User: The target is a bacterial integron-associated effector binding protein domain-containing protein.
Target sequence: MEKEVYILASVRTNNFTDDALQDKIRAVWHTAREKNDGGMLYGIYHDYESDYRGDYTLSVATTSPISDDVIALPQATYTTYITSAPHIFDTWESIWQRESEGSINRAYTIDFERYLEDGRVEIFVAFK
Starting minibinder: DDDEDEIEREIAAVNRAFASFYAWMLYVLDSLKGDDGDDKKAEIEEMKAKFEKFTERYKELMKKYKQ

Backbone model:
Amino acid sequence: MEKEVYILASVRTNNFTDDALQDKIRAVWHTAREKNDGGMLYGIYHDYESDYRGDYTLSVATTSPISDDVIALPQATYTTYITSAPHIFDTWESIWQRESEGSINRAYTIDFERYLEDGRVEIFVAFK
Amino acid sequence: DDDEDEIEREIAAVNRAFASFYAWMLYVLDSLKGDDGDDKKAEIEEMKAKFEKFTERYKELMKKYKQ
């Protein structure tokens, strides 16, 4: 895991009040993919206003040093989930089900996804 | 009160799943440029269907939330 990555595109949104949320998500990933030059991509959820109810930033970053916008990935306590393309949805459903049941206590500091070259996705969820 | 909290959590969950699914779809499309196969095309159609399902579920949840 890289200690820092280079942001290619970012978007500020809110799960409940931003009618353009899904369009913003599509655009930020599309823009980052167009800019990337072969580095590994990260999806980074950060600058949470509060918890899932507040505004947050989604940044798409690369391991290639092709931007001036650097973000450090904290050495924090994470629950790590390793999944693959067919199972990404099931993995996130499991995370949210556990949160809704009180089985995990999310910090809402920074969460991120690493998109590996072999098709695996590593999901890091910050804990309190 | 508890029902409203559950709807809010479900909205957040669907949106996070949607974002990860869209990122995965773009990754698969990228890999097709170096590989050719009917299995990849079938996977893309399945992903598009799931994408539409998430979009419709989000719209349904937001209608309930805004009531």
């Amino acid at each position: 895991m890289e200690k820092e990555v280079y942001i290619l595109a970012s978007v500020r949104t809110n799960n409940f009040t931003d009618d353009a949320l899904q369009d913003k998500i599509r655009a930020v990933w599309h823009t980052a993919r167009e800019k990337n030059d072969g580095g590994m991509l990260y999806g980074i959820y950060h600058d949470y206003e509060s918890d899932y109810r507040g505004d947050y930033t989604l940044s798409v970053a690369t391991t290639s040093p092709i931007s001036d916008d650097v973000i450090a990935l904290p050495q924090a306590t994470y629950t790590t989930y390793i999944t693959s393309a067919p199972h990404i949805f099931d993995t996130w459903e499991s995370i949210w089900q556990r949160e809704s049941e009180g089985s995990i206590n999310r910090a809402y500091t920074i969460d991120f996804e690493r998109y590996l070259e072999d098709g695996r996705v590593e999901i890091f969820v910050a804990f309190k | 009160d508890d029902d409203e909290d559950e709807i809010e959590r479900e909205i957040a969950a669907v949106n996070r799943a949607f974002a990860s699914f869209y990122a995965w779809m773009l990754y698969v499309l990228d890999s097709l440029k170096g590989d050719d196969g009917d299995d990849k095309k079938a996977e893309i159609e399945e992903m598009k269907a799931k994408f539409e399902k998430f979009t419709e579920r989000y719209k349904e949840l937001m209608k309930k939330y805004k009531q």

Expert: All the structures and binding effects I describe are computed predictions, not laboratory measurements.

User: What's the effect of the binder mutation E43Q on binding?

Expert: Neutral, as predicted. Position 43 lies in the binder's second helix, and neither glutamate nor glutamine keeps a steady contact with the target there. The starting design remains the parent.

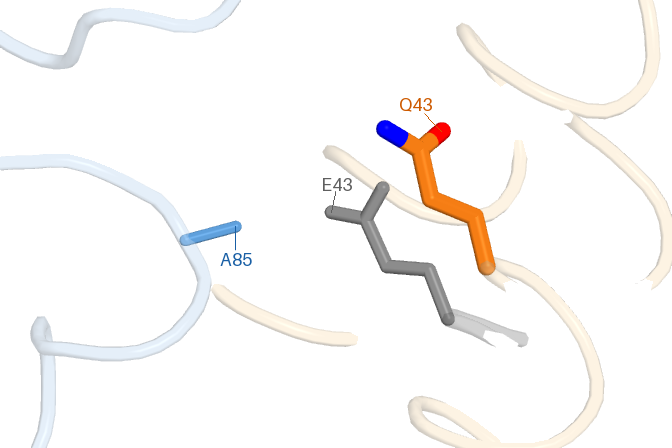
E43Q near target A85, with the old side chain in gray, the new one in orange and the target in blue. In every panel, a dashed line is a polar contact in that particular model; the description keeps to bonds found in a majority of the models.

User: What does R16Y do to binding?

Expert: It weakens predicted binding, so R16 stays. From the binder's first helix, this arginine rests against target Y45, W92 and W96 and hydrogen-bonds to Y48, despite the nearby positive charge of target R106. The tyrosine candidate cannot be placed reliably, so I can only infer that arginine's reach and polar tip matter.

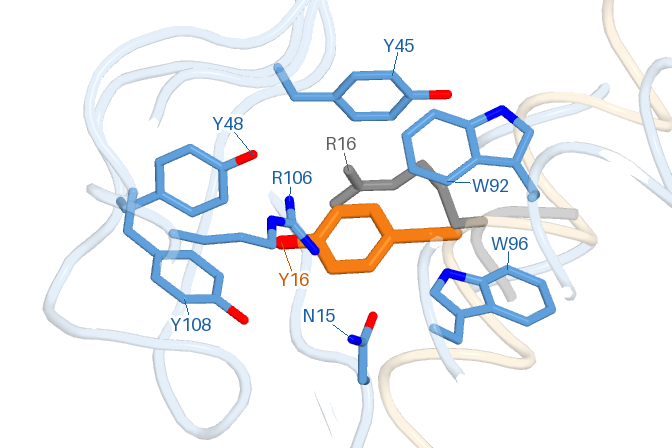
R16Y among target N15, Y45, Y48, W92, W96, R106 and Y108.

User: Would the binder bind better or worse after L26E?

Expert: Better, by prediction. Like leucine, glutamate at this first-helix position lies against target W29, H30 and R33, but it adds a hydrogen bond to H30. Its charge probably also suits the neighboring arginine. Although binder K66 loses its salt bridge to target D19, L26E is carried forward.

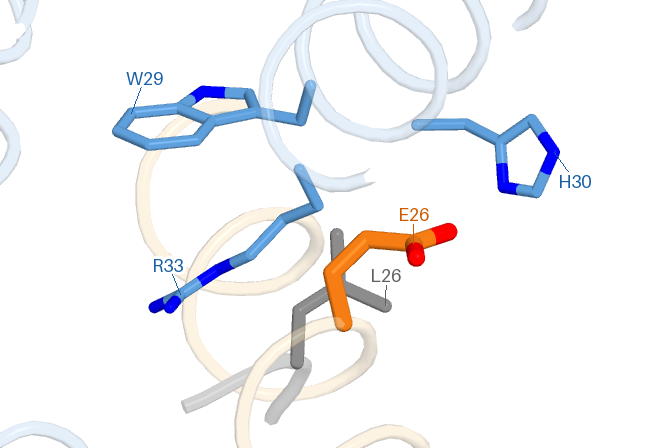
L26E beside target W29, H30 and R33.

User: Does the R16M candidate bind more tightly than this new parent?

Expert: No, it is predicted to bind less tightly and is dropped. Methionine is long and flexible but cannot reproduce arginine's hydrogen bond to target Y48. That is a tentative explanation, since the candidate's position on the target is uncertain.

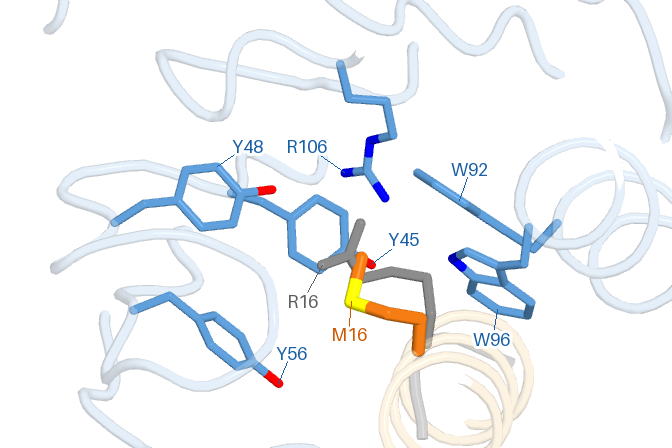
R16M with target Y45, Y48, Y56, W92, W96 and R106.

User: What's the effect of I11M/R16Y/Y58E, in brief?

Expert: Strongly negative in the prediction. In the parent, binder I11 touches target F16, binder R16 bonds to target Y48, and binder Y58 grazes target N15 and Q22 from the second helix. No trustworthy arrangement emerges for the candidate. R16Y is unfavorable alone, but the shares of the other mutations are unknown. None is kept.

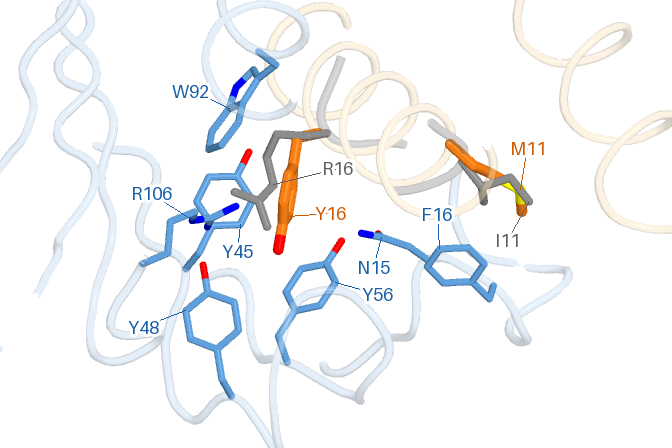
R16Y and I11M with target N15, F16, Y45, Y48, Y56, W92 and R106.

User: What does Y27M do to binding?

Expert: It strengthens modelled binding. The first-helix tyrosine only brushes target R33, whereas methionine settles against target A85 and Y115, perhaps because a flexible chain reaches where a rigid ring cannot. Binder D30 also gains a salt bridge to target R33. The parent now carries L26E/Y27M.

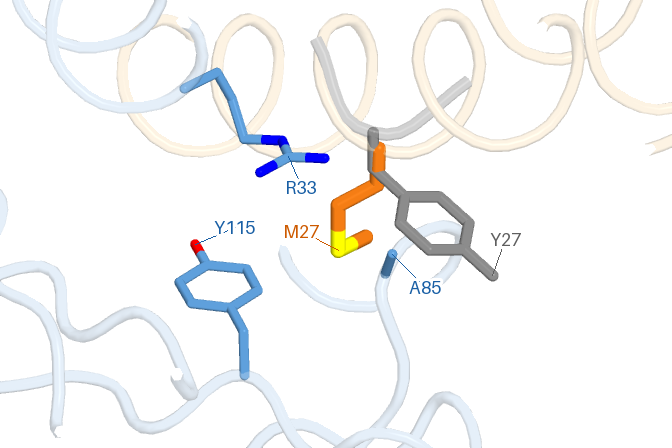
Y27M beside target R33, A85 and Y115.

User: Would binding be better or worse after A12L?

Expert: Much worse, the prediction says, so A12 stays. This first-helix alanine sits against target Y52 and W96, while leucine meets target N15, F16 and Y52. Binder R9 loses target Y52 and S100, and binder S20 loses its hydrogen bond to target E113. The added bulk seems to change how the helix is seated.

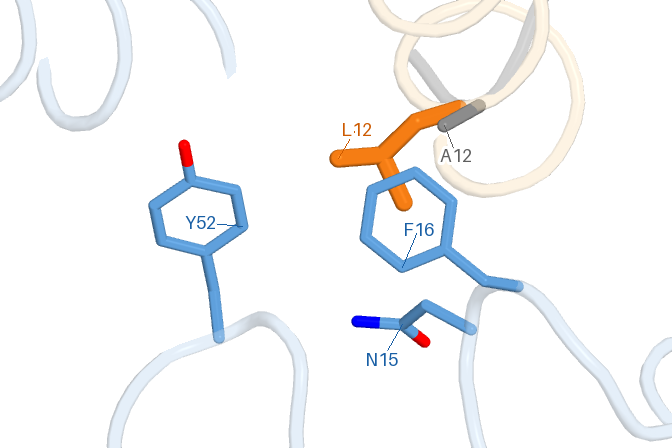
A12L with target N15, F16 and Y52, the old binder overlaid on the new pose.

User: Does the V14I candidate bind more tightly than the parent?

Expert: Yes, more tightly, as computed. Neither side chain steadily touches the target from this first-helix position, so the benefit looks indirect. Binder E8 gains contact with target Y52, binder E10 reaches target W96, and binder R9 forms a salt bridge with target E99, though some other contacts lapse. V14I joins the parent.

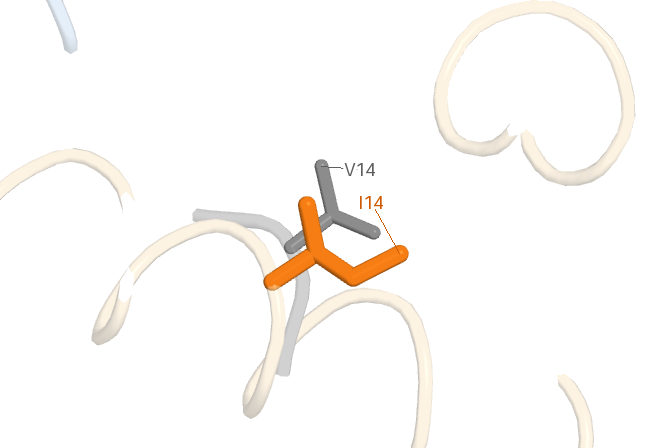
V14I, with no target residue close enough to be drawn.

User: On this updated parent, what's the effect of A12L?

Expert: Sharply negative for predicted binding, and it is not kept. Alanine here touches target Y52, and leucine adds target N15, F16 and W96. However, binder E8 and R9 both leave Y52, and the salt bridge to target E99 breaks. Extra contact at one residue apparently comes at its neighbors' expense.

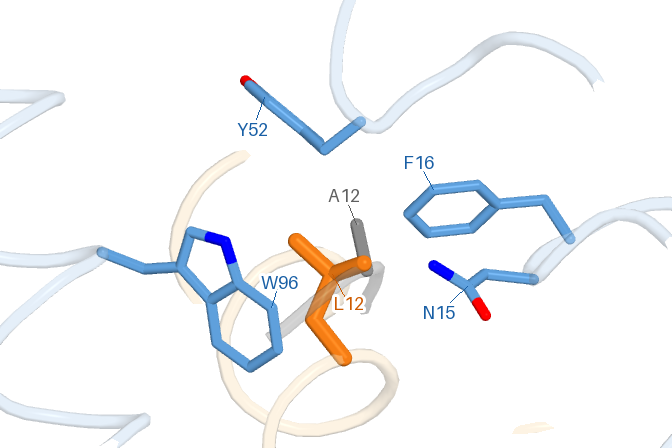
A12L among target N15, F16, Y52 and W96.

User: What does S20T do to binding?

Expert: Nothing notable; predicted binding holds steady. Threonine preserves the first-helix serine's hydrogen bonds to target W92 and E113 and, with its extra methyl group, also touches target I88 and Y115. Those additions bring no clear benefit, so the parent is unchanged.

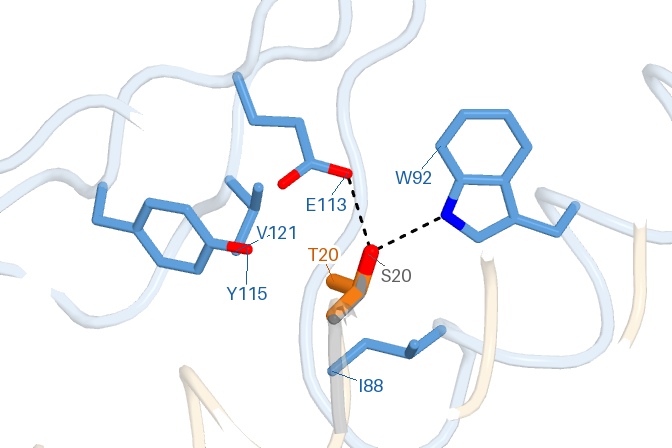
S20T with target I88, W92, E113, Y115 and V121.

User: Would the binder do better or worse with E26F?

Expert: It is expected to bind far worse. Phenylalanine still lies against target W29, H30 and R33, but gives up the hydrogen bond to H30 and the negative charge. Since leucine also trails glutamate, this patch appears to prefer a polar, acidic partner to a hydrophobic one. Binder E26 stays.

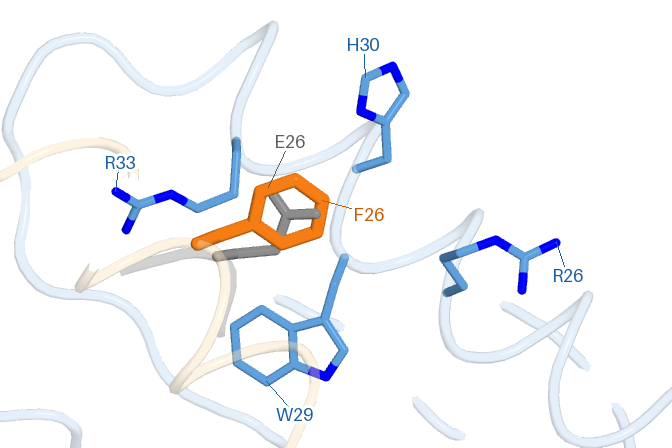
E26F beside target R26, W29, H30 and R33.

User: Does the K50P candidate bind more tightly than the parent?

Expert: No, about as tightly, by prediction. The second-helix lysine leans on target F89 and forms a salt bridge with target D90, while proline only skims target P86 and F89. That bridge seems dispensable, or is offset by new contacts elsewhere. Proline often disrupts helices, though no net penalty shows here. The parent keeps K50.

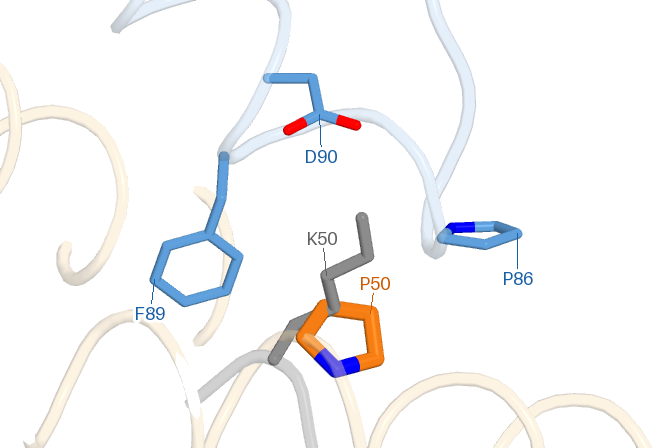
K50P near target P86, F89 and D90.

User: What's the effect of S20T/F21L/G37S?

Expert: Positive, as modelled. Binder T20 retains the hydrogen bonds to target W92 and E113 and adds contact with I88. Next along the helix, binder F21 touches target F89, while L21 reaches both I88 and F89. Binder position 37, in a loop, has no lasting target contact before or after.

Elsewhere, binder W24 gains a hydrogen bond to the backbone of target G119. S20T alone is neutral, suggesting that another mutation or the combination is responsible. All three pass into the parent.

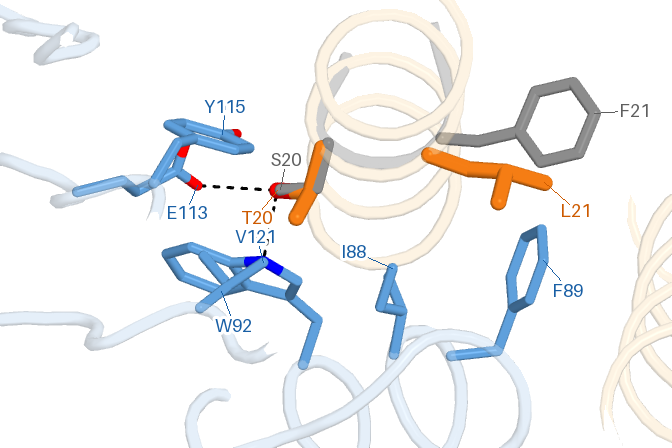
S20T and F21L with target I88, F89, W92, E113, Y115 and V121.

User: What does A12L/W24F/K50M do to binding?

Expert: It greatly weakens predicted binding and is set aside. Binder L12 again adds target N15 and F16 as binder R9 leaves target Y52. In the first helix, F24 touches target A85, Y115, G119 and V121 but lacks tryptophan's hydrogen bond. Binder M50 gives up the salt bridge to target D90. A12L could account for the drop, but this candidate does not separate the effects.

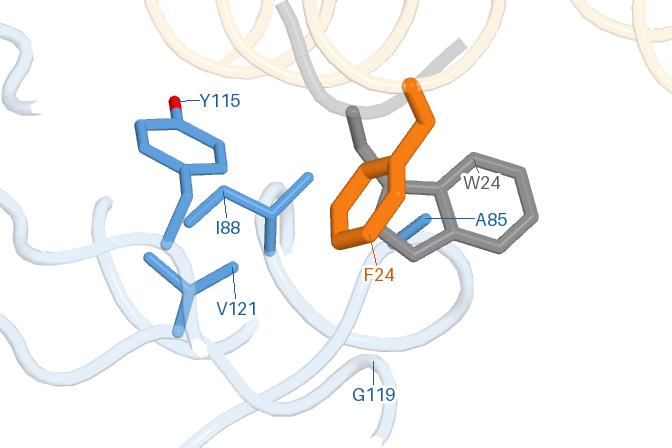
W24F among target A85, I88, Y115, G119 and V121.

User: Would binding be better or worse after K48E?

Expert: Far worse in the prediction, so K48 stays. Neither residue holds a target contact from this second-helix position, so local contacts do not explain it. Farther away, binder R16 loses its hydrogen bond to target Y48. Reversing the charge might disturb the binder's own structure or electrostatics, but that is conjecture.

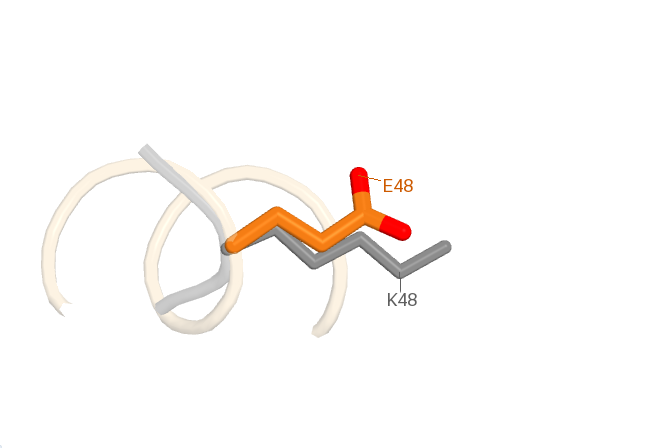
K48E, with the old binder overlaid on the new pose and no target residue near enough to draw.

User: Does a candidate with only W24F bind more tightly than the parent?

Expert: No, its computed binding is much weaker. Phenylalanine stays against target A85 and touches G119, but has no ring NH to donate a hydrogen bond to that glycine's backbone. Binder E26 also loses its backbone hydrogen bond with target R33. An aromatic ring alone seems insufficient, and W24 is retained.

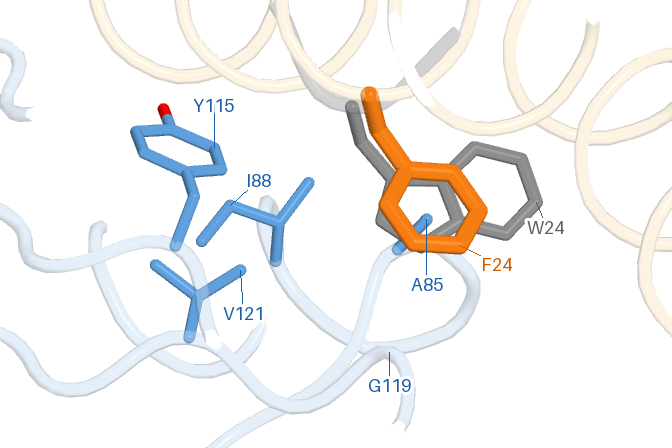
W24F beside target A85, I88, Y115, G119 and V121.

User: Briefly, what's the effect of R16M/K50M/Y58R?

Expert: Strongly negative, as predicted. Binder M16 lies against target Y45, W92 and W96 without arginine's bond to Y48. Binder M50 trades the salt bridge with target D90 for contact with P86. Binder R58 hydrogen-bonds to the backbone of target N15, where tyrosine only grazes target Q22. R16M probably contributes, given its result alone, and the parent stands.

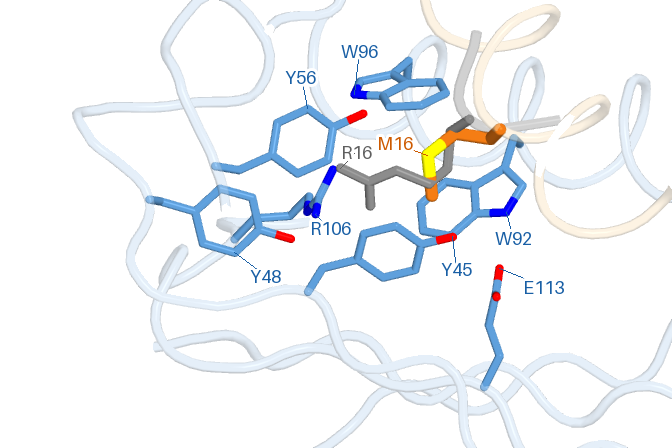
R16M with target Y45, Y48, Y56, W92, W96, R106 and E113.

User: What does E8I/A12L/W24F do to binding?

Expert: It weakens modelled binding severely, and none of it is kept. In the first helix, I8 keeps contact with target F16 and adds Y52, but forfeits glutamate's salt bridge to target R53. Binder L12 again extends to target N15 and F16, and binder F24 loses the bond to target G119. A12L and W24F are each costly alone, so E8I cannot be judged.

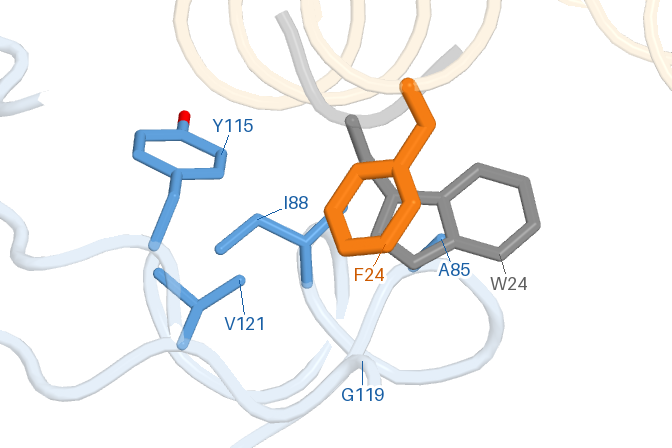
W24F with target A85, I88, Y115, G119 and V121 around it.

User: Would the current parent bind better or worse with A12L alone?

Expert: Much worse, by prediction, so alanine remains. Leucine keeps target Y52 and W96 and adds N15 and F16, but binder D5 loses its salt bridge to target R53. Binder R9 leaves target Y52, as in every A12L candidate, which supports the inference that this spot needs a small residue.

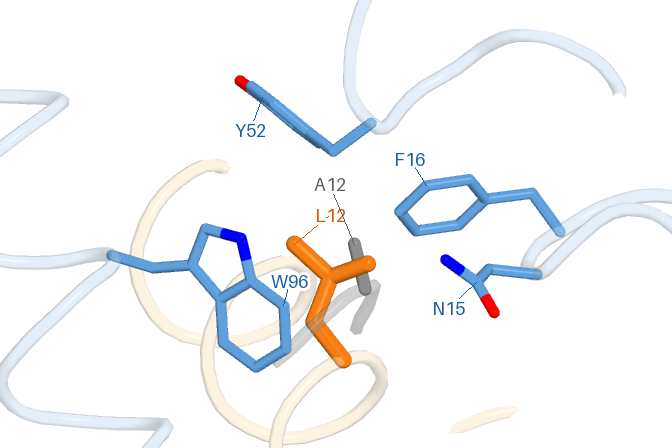
A12L beside target N15, F16, Y52 and W96.

User: Which design comes out best overall?

Expert: The one carrying V14I/S20T/F21L/L26E/Y27M/G37S. It is predicted to bind far better than the starting design, and its interface is modelled with confidence.
Final sequence: DDDEDEIEREIAAINRAFATLYAWMEMVLDSLKGDDSDDKKAEIEEMKAKFEKFTERYKELMKKYKQ

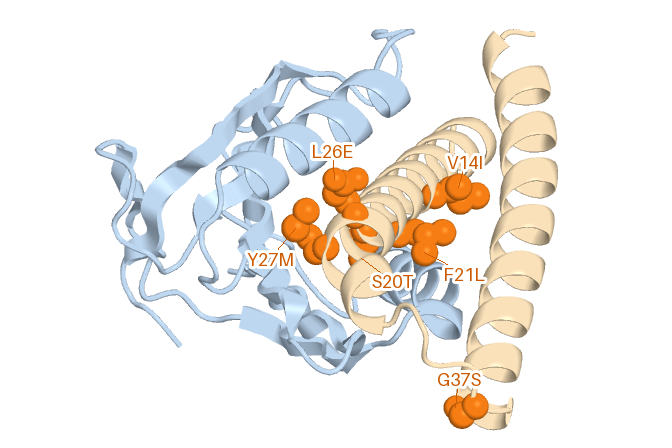
The whole final complex, with the target in pale blue, the binder in pale orange and side chains that differ from the start as orange spheres.

User: What does this target want from a binder?

Expert: The predictions favor an interface carried by the binder's first helix, with specific hydrogen bonds set among nonpolar contacts. They favor arginine at binder position 16, lying against target Y45 and W92 and bonding to Y48, and serine or threonine at 20, bonding to target W92 and E113. Tryptophan at 24 reaches the backbone of target G119, and glutamate at 26 pairs with target H30 and R33.

Around these, they favor a small alanine at binder position 12, against target Y52 and W96, and a flexible methionine at 27, which ends up against target W29, R33 and L41. Isoleucine at 14 seems to help indirectly. Leucine at 21 fits against target I88 and F89, though its own contribution is not isolated. Acidic residues flank the interface, with binder D5 and E8 pairing with target R53 and binder D30 with target R33.

The predictions argue against leucine's bulk at binder position 12, tyrosine or methionine at 16, phenylalanine at 24, hydrophobic residues at 26 and, for unclear reasons, glutamate at 48. Touching more of the target is no guarantee of better predicted binding, especially when it costs one of those hydrogen bonds or appears to unseat the helix.